# Antibody Fv variants against Magnetococcus rubredoxin

Target, rubredoxin from Magnetococcus: MGVWCCMSCEYEYDEEVGSTATGIVAGTDFDTLPKDWRCPVCGLSKEHFQSEDMLRGESPIELADADDEEIEF

Starting Fv, with heavy chain (HC) and light chain (LC) each numbered sequentially: VH: EVQLVESGGGLVQPGGSLRLSCAASGFTILLSGMHWVRQAPGKGLEWVARILSLDNIIRYADSVKGRFTISADTSKNTAYLQMNSLRAEDTAVYYCAKALFSEERISGFVWGQGTLVTVSS VL: DIQMTQSPSSLSASVGDRVTITCRASQDISVLGINRLAWYQQKPGKAPKLLIYWASNLESGVPSRFSGSGSGTDFTLTISSLQPEDFATYYCQQQLHLRRTFGQGTKVEIK

Computed backbone of the complex, before any changes:
């Protein structure tokens, strides 16, 4: 279960909490949200969300920062 | 005109409790993240907690997790910080803050005036 | 958490001097082409005041002698001609992650 952050506003979708504002039950994975699901605060679509783990740099991307390269796939 | 007014600071003994309030005006706290940021005397700024009232999404700094509780009453447009098991290192000015936006994207914080919490024997 | 490191911790300067303060993030803090960095000014006993957002955009009402630059991990605040009211402490802040972290501050004092 993870957290997905809107890249425009402060909203985050917490998979453990769900979203009462948009009718999503707790435990629903972000990837399984309807394609037309939108941020309840700013109205932006799912493509404008990024996982919190990637934003904190805990992924292999952070370990490769010294190489100035994106993740290779 | 966005305004944030903190209250509830004071002197408390270690192990004690205190509840801070942040009265907001000029916007609804339902749709905005409400943050607490603290500053120990002569020190820098430390983010403490945030609540997103719309879906009750709450986050804490590790230094306060389990001891502090952030909450909001949207009908009073007020956020709260319940501080329990206070320690000397919690001594600080506590600021309430909310995000500012430019072109519908986060730009920075607007801050209240702060309220002083002193934890001392 | 994303660590923010400012340099110097303090400096002394005269009115009219050009002042440069740096801030380094522990990771790239850009997303969607925007550097998620803010600069604040704080005077004793007052709340911080936003000066610059997105690394280089001047907040409304802030004098044009303030400017910001940099990208990715390395950022700079510049005061082109220091004025008496600019003696204060300056903080950078990353806004990539909701756990906003701040630099330790840079105190600008009168020489």
């Amino acid at each position: 279960m993870g957290v997905w952050c809107c890249m425009s506003c402060e909203y985050e979708y917490d998979e453990e909490v769900g979203s009462t504002a948009t009718g999503i039950v707790a435990g629903t994975d972000f990837d399984t949200l309807p394609k037309d699901w939108r941020c309840p605060v700013c109205g932006l679509s799912k493509e404008h969300f990024q996982s919190e783990d990637m934003l904190r740099g805990e992924s292999p991307i952070e370990l490769a920062d010294a190489d100035d390269e994106e993740i290779e796939f | 005109e966005v305004q944030l007014v903190e209250s509830g600071g004071g002197l408390v003994q270690p192990g004690g409790s205190l509840r801070l309030s942040c009265a907001a005006s000029g916007f609804t706290i339902l749709l905005s993240g409400m943050h607490w940021v603290r500053q120990a005397p002569g020190k820098g700024l430390e983010w403490v907690a945030r609540i997103l009232s719309l879906d009750n999404i709450i986050r804490y700094a590790d230094s306060v997790k389990g001891r502090f509780t952030i909450s909001a009453d949207t009908s009073k447009n007020t956020a709260y910080l319940q501080m329990n098991s206070l320690r000397a290192e919690d001594t600080a000015v506590y600021y309430c803050a909310k995000a500012l936006f430019s072109e519908e994207r986060i730009s920075g914080f607007v801050w209240g005036q702060g309220t002083l919490v002193t934890v001392s024997s | 958490d994303i660590q923010m490191t400012q340099s110097p911790s303090s400096l002394s300067a005269s009115v009219g001097d050009r002042v440069t303060i740096t801030c380094r993030a522990s990771q790239d803090i850009s997303v969607l082409g925007i550097n998620r960095l803010a600069w604040y000014q704080q005077k004793p006993g007052k709340a911080p005041k936003l000066l610059i957002y997105w690394a280089s955009n001047l907040e409304s009402g802030v004098p044009s002698r303030f400017s910001g630059s940099g990208s990715g991990t390395d950022f700079t605040l510049t005061i082109s001609s220091l004025q008496p009211e600019d003696f204060a402490t300056y903080y950078c802040q990353q806004q990539l992650h909701l756990r906003r972290t701040f630099g330790q501050g840079t105190k600008v004092e009168i020489k």

However plausible they seem, all structures and binding effects here are computed predictions, not measurements.

## 1. HC position 101

The variant with F to L at HC position 101, in CDR-H3, looks like a wash in predicted binding. HC F101 rests against target C9, whereas the leucine finds no lasting partner. LC Q27 also loses its hydrogen bond to the backbone of target G57. Neither contact appears essential, and the starting design remains the running best.

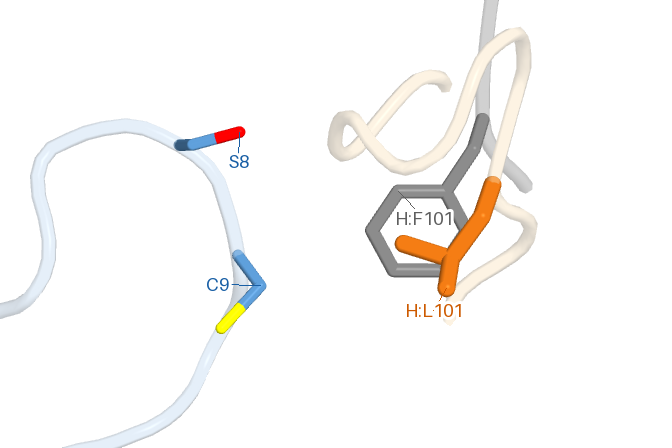
F to L at HC position 101 near target S8 and C9, with the old side chain gray, the new one orange and target residues blue. The close-ups each come from a single predicted structure, whose polar contacts are dashed; only those that persist from model to model count as bonds in the text.

## 2. HC positions 32, 54, 59 and 101

Following S to E at position 32, L to S at 54, R to K at 59 and F to L at 101, all in the HC, predicted binding is far weaker. No reliable complex is modelled. In the running best, HC L54 covers target A21 and P40, and HC R59 forms a salt bridge with target E12. Shrinking the leucine, or placing an acid at HC 32 near target E10, could be costly. Only the replacement at 101 has been modelled alone, and it appears tolerated.

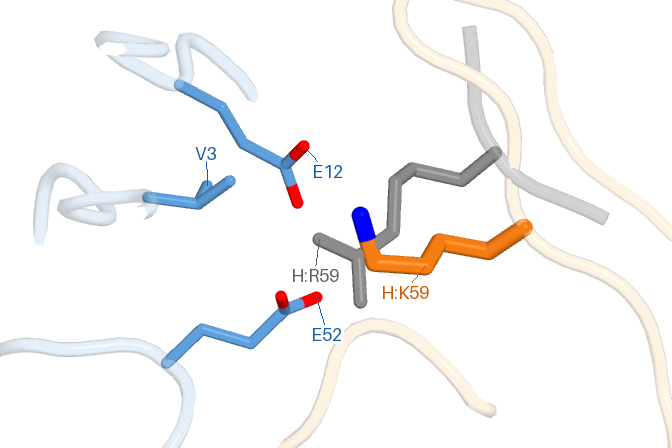
R to K at HC position 59, with target V3, E12 and E52.

## 3. HC positions 52, 57 and 59, LC position 100

After L to A at HC position 52, I to F at HC 57, R to Y at HC 59 and R to E at LC 100, the binder is expected to bind far more loosely. Its placement is uncertain. HC L52 and I57 previously meet target Y11 and V17, while HC R59 and LC R100 pair with target E12 and E10. Removing both positive charges and adding an acid plausibly mismatches this acidic surface, although no replacement is isolated.

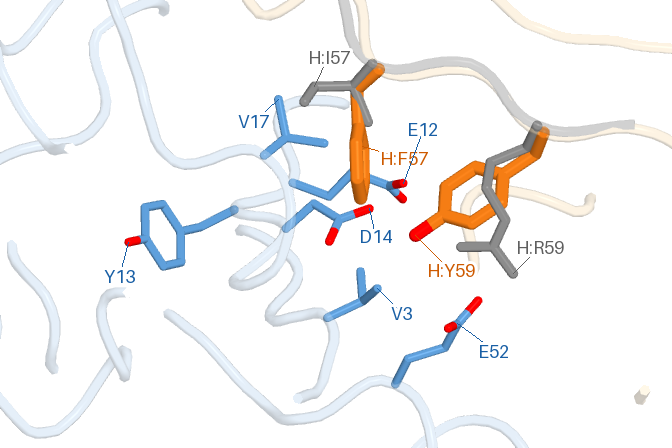
I to F at HC position 57 and R to Y at HC 59, overlaid on the earlier pose, with target V3, E12, Y13, D14, V17 and E52.

## 4. HC positions 32, 54, 59 and 104

Within the HC, S to P at position 32, L to R at 54, R to T at 59 and E to T at 104 together sharply decrease predicted affinity. The model gives no dependable binding mode. Threonine cannot reproduce the salt bridge from HC R59 to target E12, and arginine at HC 54 brings charge toward nonpolar target A21 and P40. Proline may also distort CDR-H1. The individual contributions are unresolved.

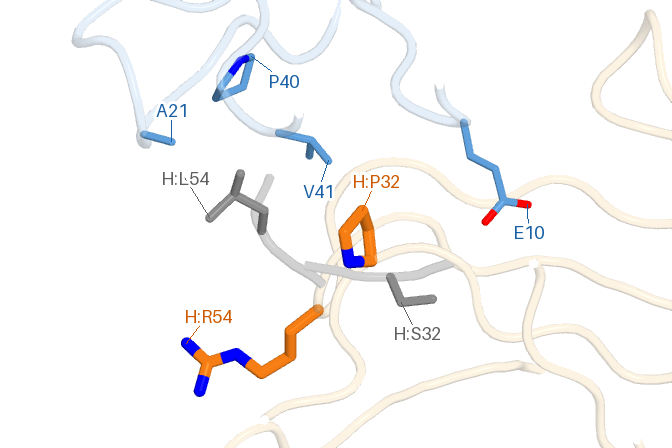
L to R at HC position 54 and S to P at HC 32, overlaid on the earlier pose, with target E10, A21, P40 and V41.

## 5. HC position 99, LC position 97

Against the running best, A to N at HC position 99 with H to L at LC position 97 is predicted to give a better binder. In CDR-H3, the asparagine hydrogen-bonds to target E10, which alanine only touches. In CDR-L3, the leucine gives up the histidine's hydrogen bond to target E52 and lies against target L55 and R56, a helical patch that suits a nonpolar group.

LC R99 no longer sits near the like charge of target R56. However, the salt bridge from LC R100 to target E10 is lost, as is the bond from LC Q27 to target G57. Either replacement may supply the gain, and both are carried forward.

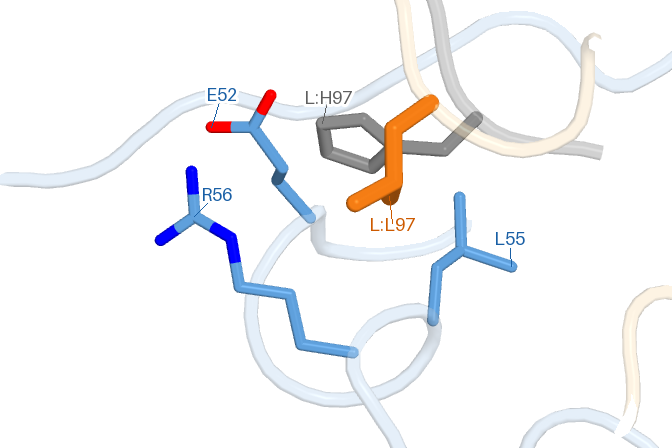
H to L at LC position 97, with target E52, L55 and R56.

## 6. HC positions 32, 54 and 99, LC position 31

The variant with S to L at HC position 32, L to K at HC 54, N to K at HC 99 and V to I at LC 31 looks like a large step backward in predicted binding. It cannot be placed on the target with confidence. The replacements remove the asparagine that bonds to target E10 and the leucine beside target P40, and enlarge the valine against target M7. Crowding near target E10 is one possible cause.

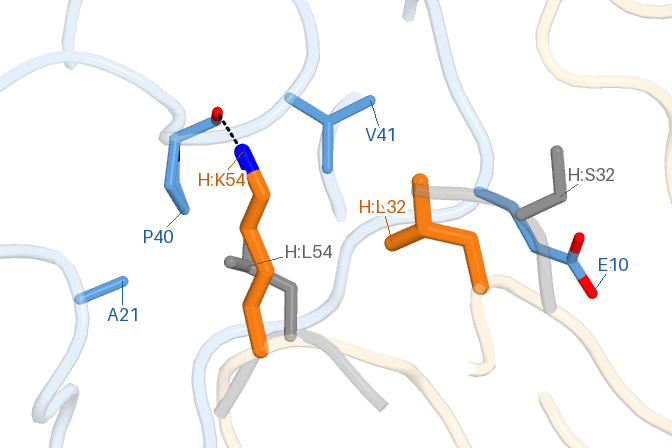
L to K at HC position 54 and S to L at HC 32, with target E10, A21, P40 and V41.

## 7. HC position 55

Following D to E at HC position 55, in CDR-H2, the binder is predicted to bind more strongly. Both acids hydrogen-bond to target Y11 and S19 and to the backbone of target T20 and A21, a loop well suited to a carboxylate. The longer glutamate also nestles against target A21.

The binder settles differently: HC L31 reaches target V41 and HC R105 meets target S8, while HC L54 leaves target A21 and LC L98 draws away from target E12. The gain may reflect this reseating. HC E55 joins the running best.

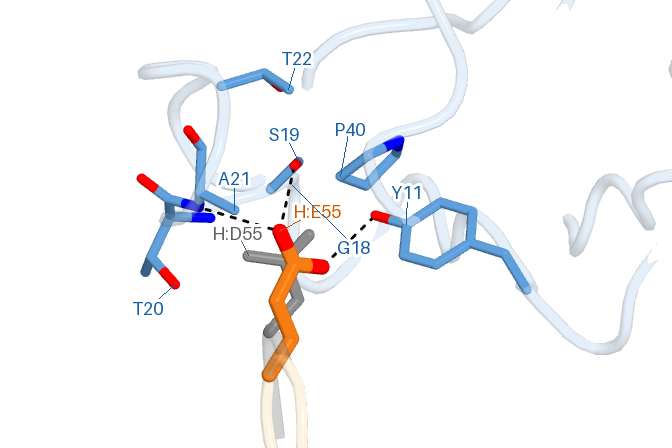
D to E at HC position 55, with target Y11, G18, S19, T20, A21, T22 and P40.

## 8. HC position 50

After R to H at HC position 50, in CDR-H2, the binder is predicted to bind more loosely. The arginine forms a salt bridge with target E12 and a hydrogen bond to the backbone of target E10. The shorter, mostly neutral histidine only grazes target E10. As the binder moves, HC E55 loses its bond to target Y11, and LC R99 again approaches target R56. The site appears to need reach and positive charge.

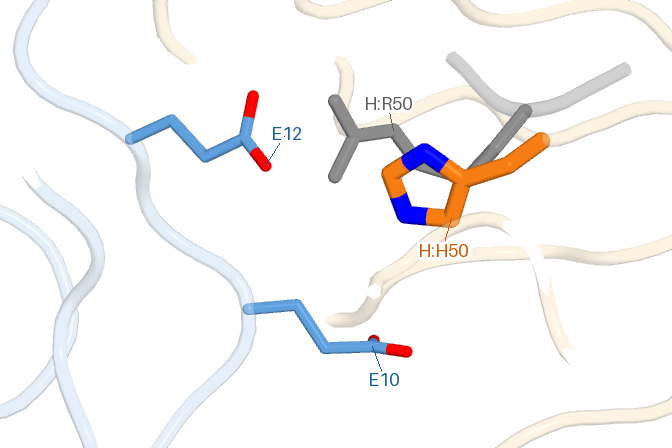
R to H at HC position 50, with target E10 and E12.

## 9. HC position 105

Within CDR-H3, R to S at HC position 105 does not appreciably alter predicted affinity. The arginine leans on target S8, whereas the serine hydrogen-bonds to it, and LC L98 regains contact with target E12. A charge seems unnecessary here. The running best is unchanged.

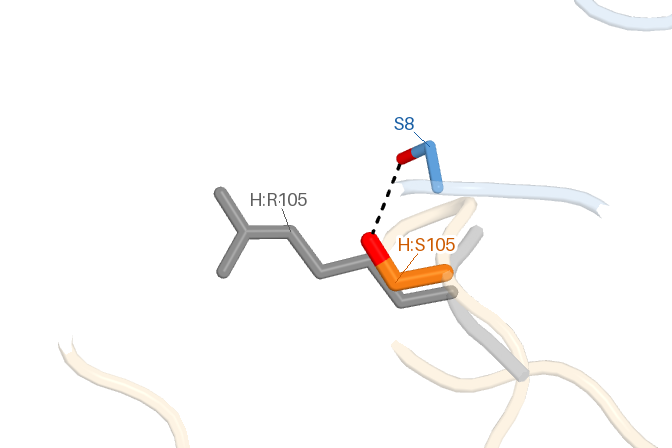
R to S at HC position 105, with target S8.

## 10. HC position 50

Against the running best, R to F at HC position 50 is predicted to leave a far poorer binder. The ring lies against target E10 but replaces neither the arginine's hydrogen bond there nor its salt bridge to target E12. The binder repositions, separating HC L31 from target V41 and HC I57 from target E12, and breaking the bond from HC E55 to target Y11. Lacking even histidine's polarity, phenylalanine probably suits these acids still less.

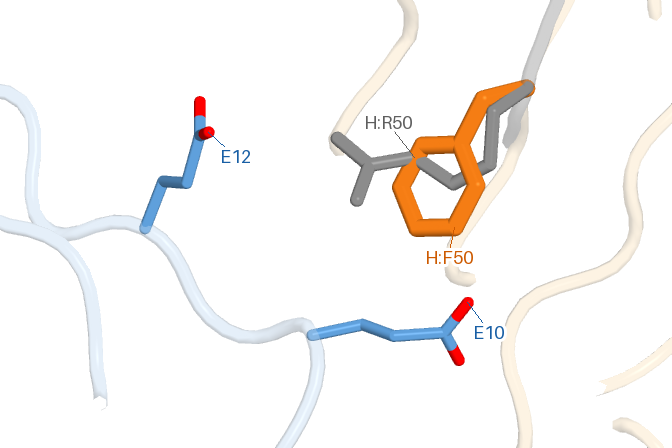
R to F at HC position 50, with target E10 and E12.

## 11. HC positions 33 and 105

The variant with G to A at HC position 33 and R to T at HC 105 looks like an even trade in the predictions. In CDR-H1, alanine keeps the glycine's backbone hydrogen bond to target E10 and adds side-chain contact. Threonine retains contact with target S8 and hydrogen-bonds to it. The salt bridge from LC R100 to target E10 also returns. These additions bring no clear gain, and neither replacement is retained.

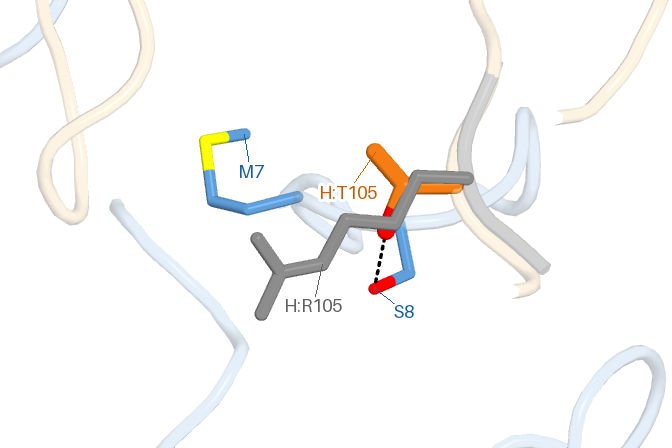
R to T at HC position 105, with target M7 and S8.

## 12. HC positions 33, 104 and 105, LC position 27

Following G to Y at HC position 33, E to S at HC 104, R to H at HC 105 and Q to I at LC 27, predicted binding is much weaker. The tyrosine presses on target E10 without the former backbone hydrogen bond, and in the altered pose HC H35 and R50 also lose their bonds to that residue. LC I27 cannot make the glutamine's bond to the backbone of target L55. HC S104 and H105 both engage target S8, so disruption around target E10 or L55 is the likelier cause.

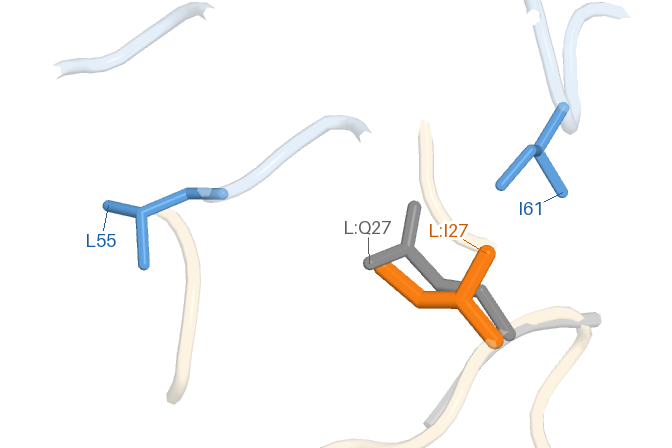
Q to I at LC position 27, with the earlier binder overlaid on the new pose and target L55 and I61 shown.

## 13. HC position 33

After G to L at HC position 33, the binder is expected to bind far more loosely. Leucine touches target E10, but the binder is displaced, and the hydrogen bonds to that residue from HC 33, H35 and R50 disappear. New contact between HC L52 and target V41 does not compensate. This single replacement reproduces the pattern seen with tyrosine, suggesting room for a methyl group but not for a bulky side chain.

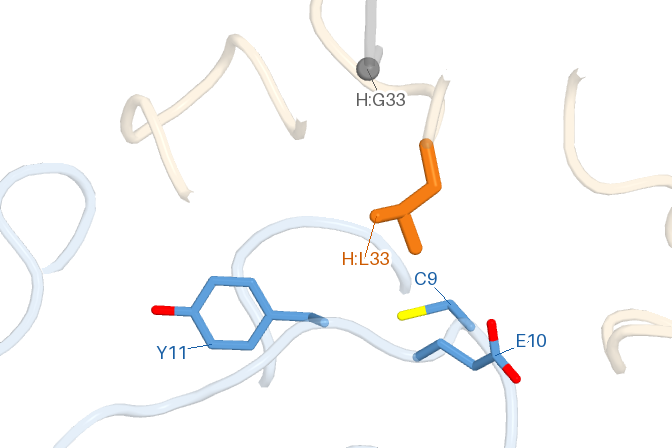
G to L at HC position 33, with target C9, E10 and Y11.

## 14. HC positions 31, 52, 59 and 106

Within the HC, L to I at position 31, L to E at 52, R to E at 59 and I to L at 106 together greatly decrease predicted affinity. No trustworthy pose emerges. In the running best, HC R59 bridges to target E12 and E52, so reversing its charge probably creates repulsion. HC L52 against target Y11 also becomes an acid. The conservative replacements beside target V41 and C9 cannot be judged separately.

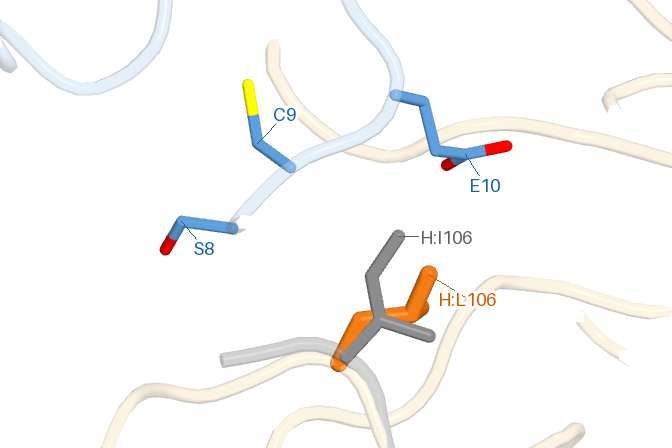
I to L at HC position 106, overlaid on the earlier pose, with target S8, C9 and E10.

## 15. HC positions 55, 101 and 104, LC position 97

Against the running best, E to D at HC position 55, F to G at HC 101, E to R at HC 104 and L to H at LC 97 are predicted to give a poorer binder. HC D55 keeps its hydrogen bonds but loses side-chain contact with target A21. LC H97 exchanges target L55 and R56 for E52. HC G101 no longer reaches target C9, although HC R104 bonds to it through the backbone. Reverting positions 55 and 97 may undo earlier gains, but the CDR-H3 replacements could also contribute.

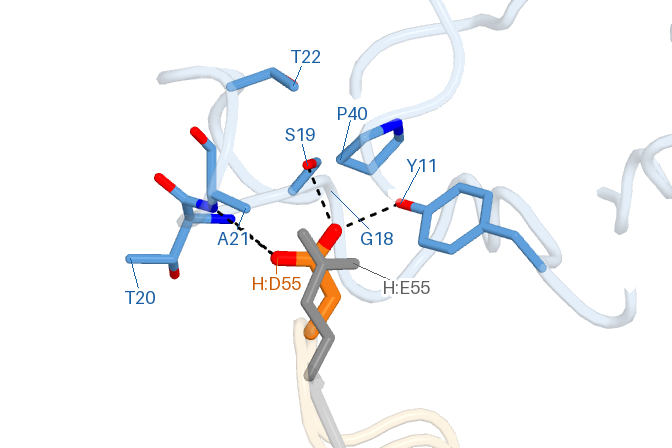
E to D at HC position 55, with target Y11, G18, S19, T20, A21, T22 and P40.

## 16. HC position 31, LC position 98

The variant with L to Y at HC position 31 and L to H at LC 98 looks like a wash in predicted binding. Tyrosine meets target V41 as leucine does. In CDR-L3, histidine turns a glancing approach to target E12 into a hydrogen bond, and LC R100 regains its salt bridge to target E10. The contacts do not explain the absence of a gain, and the running best stands.

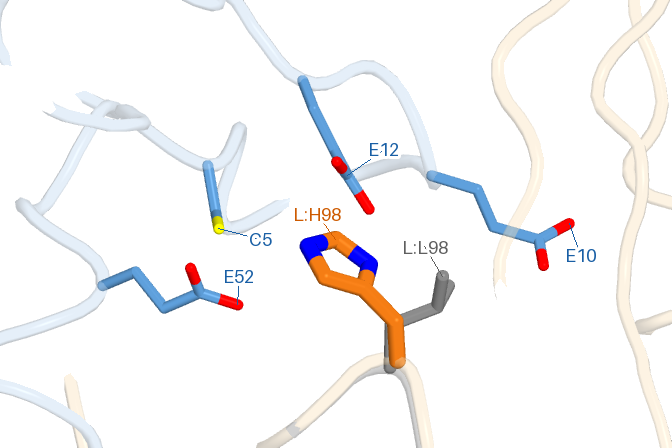
L to H at LC position 98, with the earlier binder overlaid on the new pose and target C5, E10, E12 and E52 shown.

## 17. HC positions 104 and 105, LC positions 32 and 98

Following E to G at HC position 104, R to T at HC 105, L to F at LC 32 and L to H at LC 98, the binder is predicted to bind more strongly. In CDR-L1, the leucine reaches only target M7, whereas phenylalanine also spans target H48 and F49, a surface suited to an aromatic ring. Neighboring LC V31 gains target L55. LC H98 touches target C5 and bonds to target E12, HC T105 bonds to target S8, and HC 104 remains peripheral. HC R50 loses its backbone bond to target E10 but keeps its salt bridge.

Because HC T105 and LC H98 each appear in earlier neutral variants, LC F32 is a plausible source of the gain, though it is not isolated. All four replacements are carried forward.

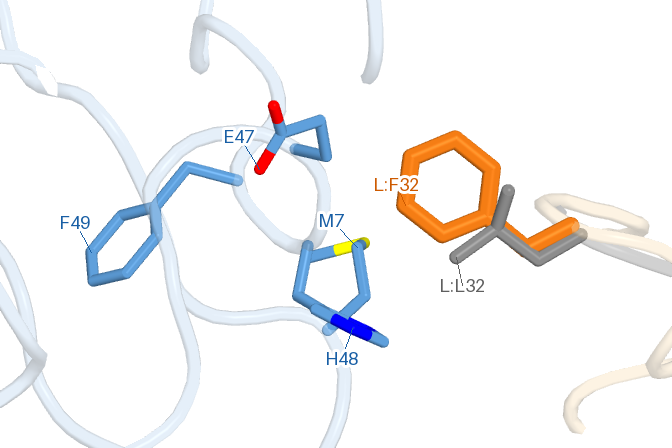
L to F at LC position 32, with target M7, E47, H48 and F49.

## 18. HC position 55, LC position 98

After E to D at HC position 55 and H to F at LC 98, the binder is expected to bind about as before. Here aspartate makes the same contacts as glutamate, including target A21, so the earlier advantage of the longer acid may depend on context. LC F98 trades target C5 and E12 for E52, while HC L52 and L54 gain target V41 and A21, respectively. Neither replacement is retained.

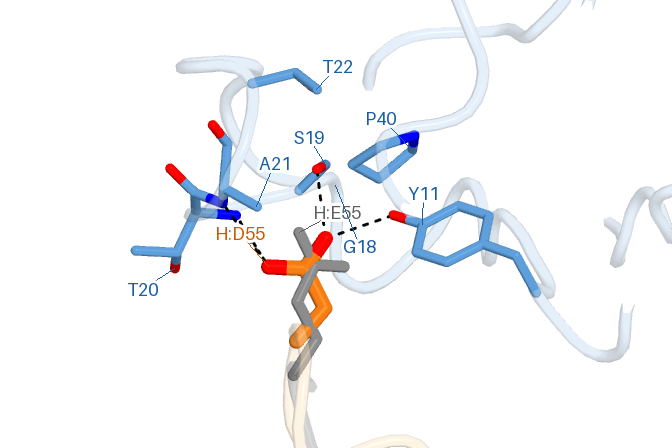
E to D at HC position 55, with target Y11, G18, S19, T20, A21, T22 and P40.

## Final design and target preferences

The best design overall is variant 17, which carries HC E55, N99, G104 and T105 and LC F32, L97 and H98. Its interface is confidently modelled, and it is predicted to bind far better than the starting Fv.

Final sequence: VH: EVQLVESGGGLVQPGGSLRLSCAASGFTILLSGMHWVRQAPGKGLEWVARILSLENIIRYADSVKGRFTISADTSKNTAYLQMNSLRAEDTAVYYCAKNLFSEGTISGFVWGQGTLVTVSS VL: DIQMTQSPSSLSASVGDRVTITCRASQDISVFGINRLAWYQQKPGKAPKLLIYWASNLESGVPSRFSGSGSGTDFTLTISSLQPEDFATYYCQQQLLHRRTFGQGTKVEIK

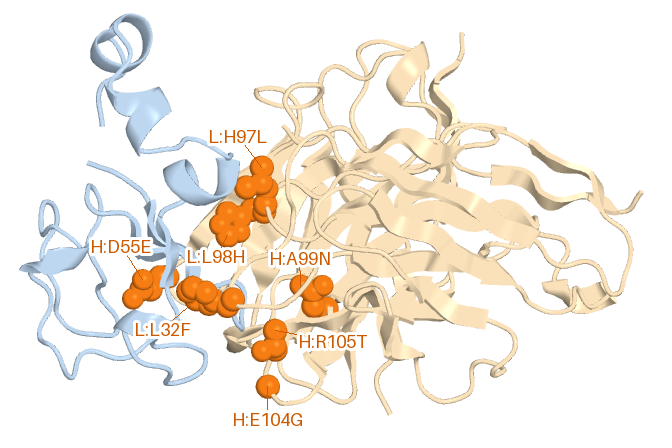
The final complex, with the target pale blue, the binder pale orange and side chains that differ from the start as orange spheres.

The predictions favor hydrogen-bond donors and positive charge around target E10 and E12. The clearest requirements are arginine at HC 50 and a very small residue at HC 33, which appears to let its own backbone and HC H35 bond to target E10. HC R59 and LC R100 add salt bridges, although they are only ever replaced in combinations. An acid at HC 55 suits target Y11 and the S19 to A21 loop, with glutamate favored in one setting.

Around this polar center, the predictions favor nonpolar side chains: HC L52 and L54 against target Y11, P40 and V41, LC L97 against target L55 and R56, and an aromatic LC 32 across target M7, H48 and F49. HC 101, HC 105 and LC 98 appear more permissive. The predictions disfavor bulk at HC 33, loss of the long cation at HC 50, and combinations that remove arginines or add acids opposite the target's glutamates.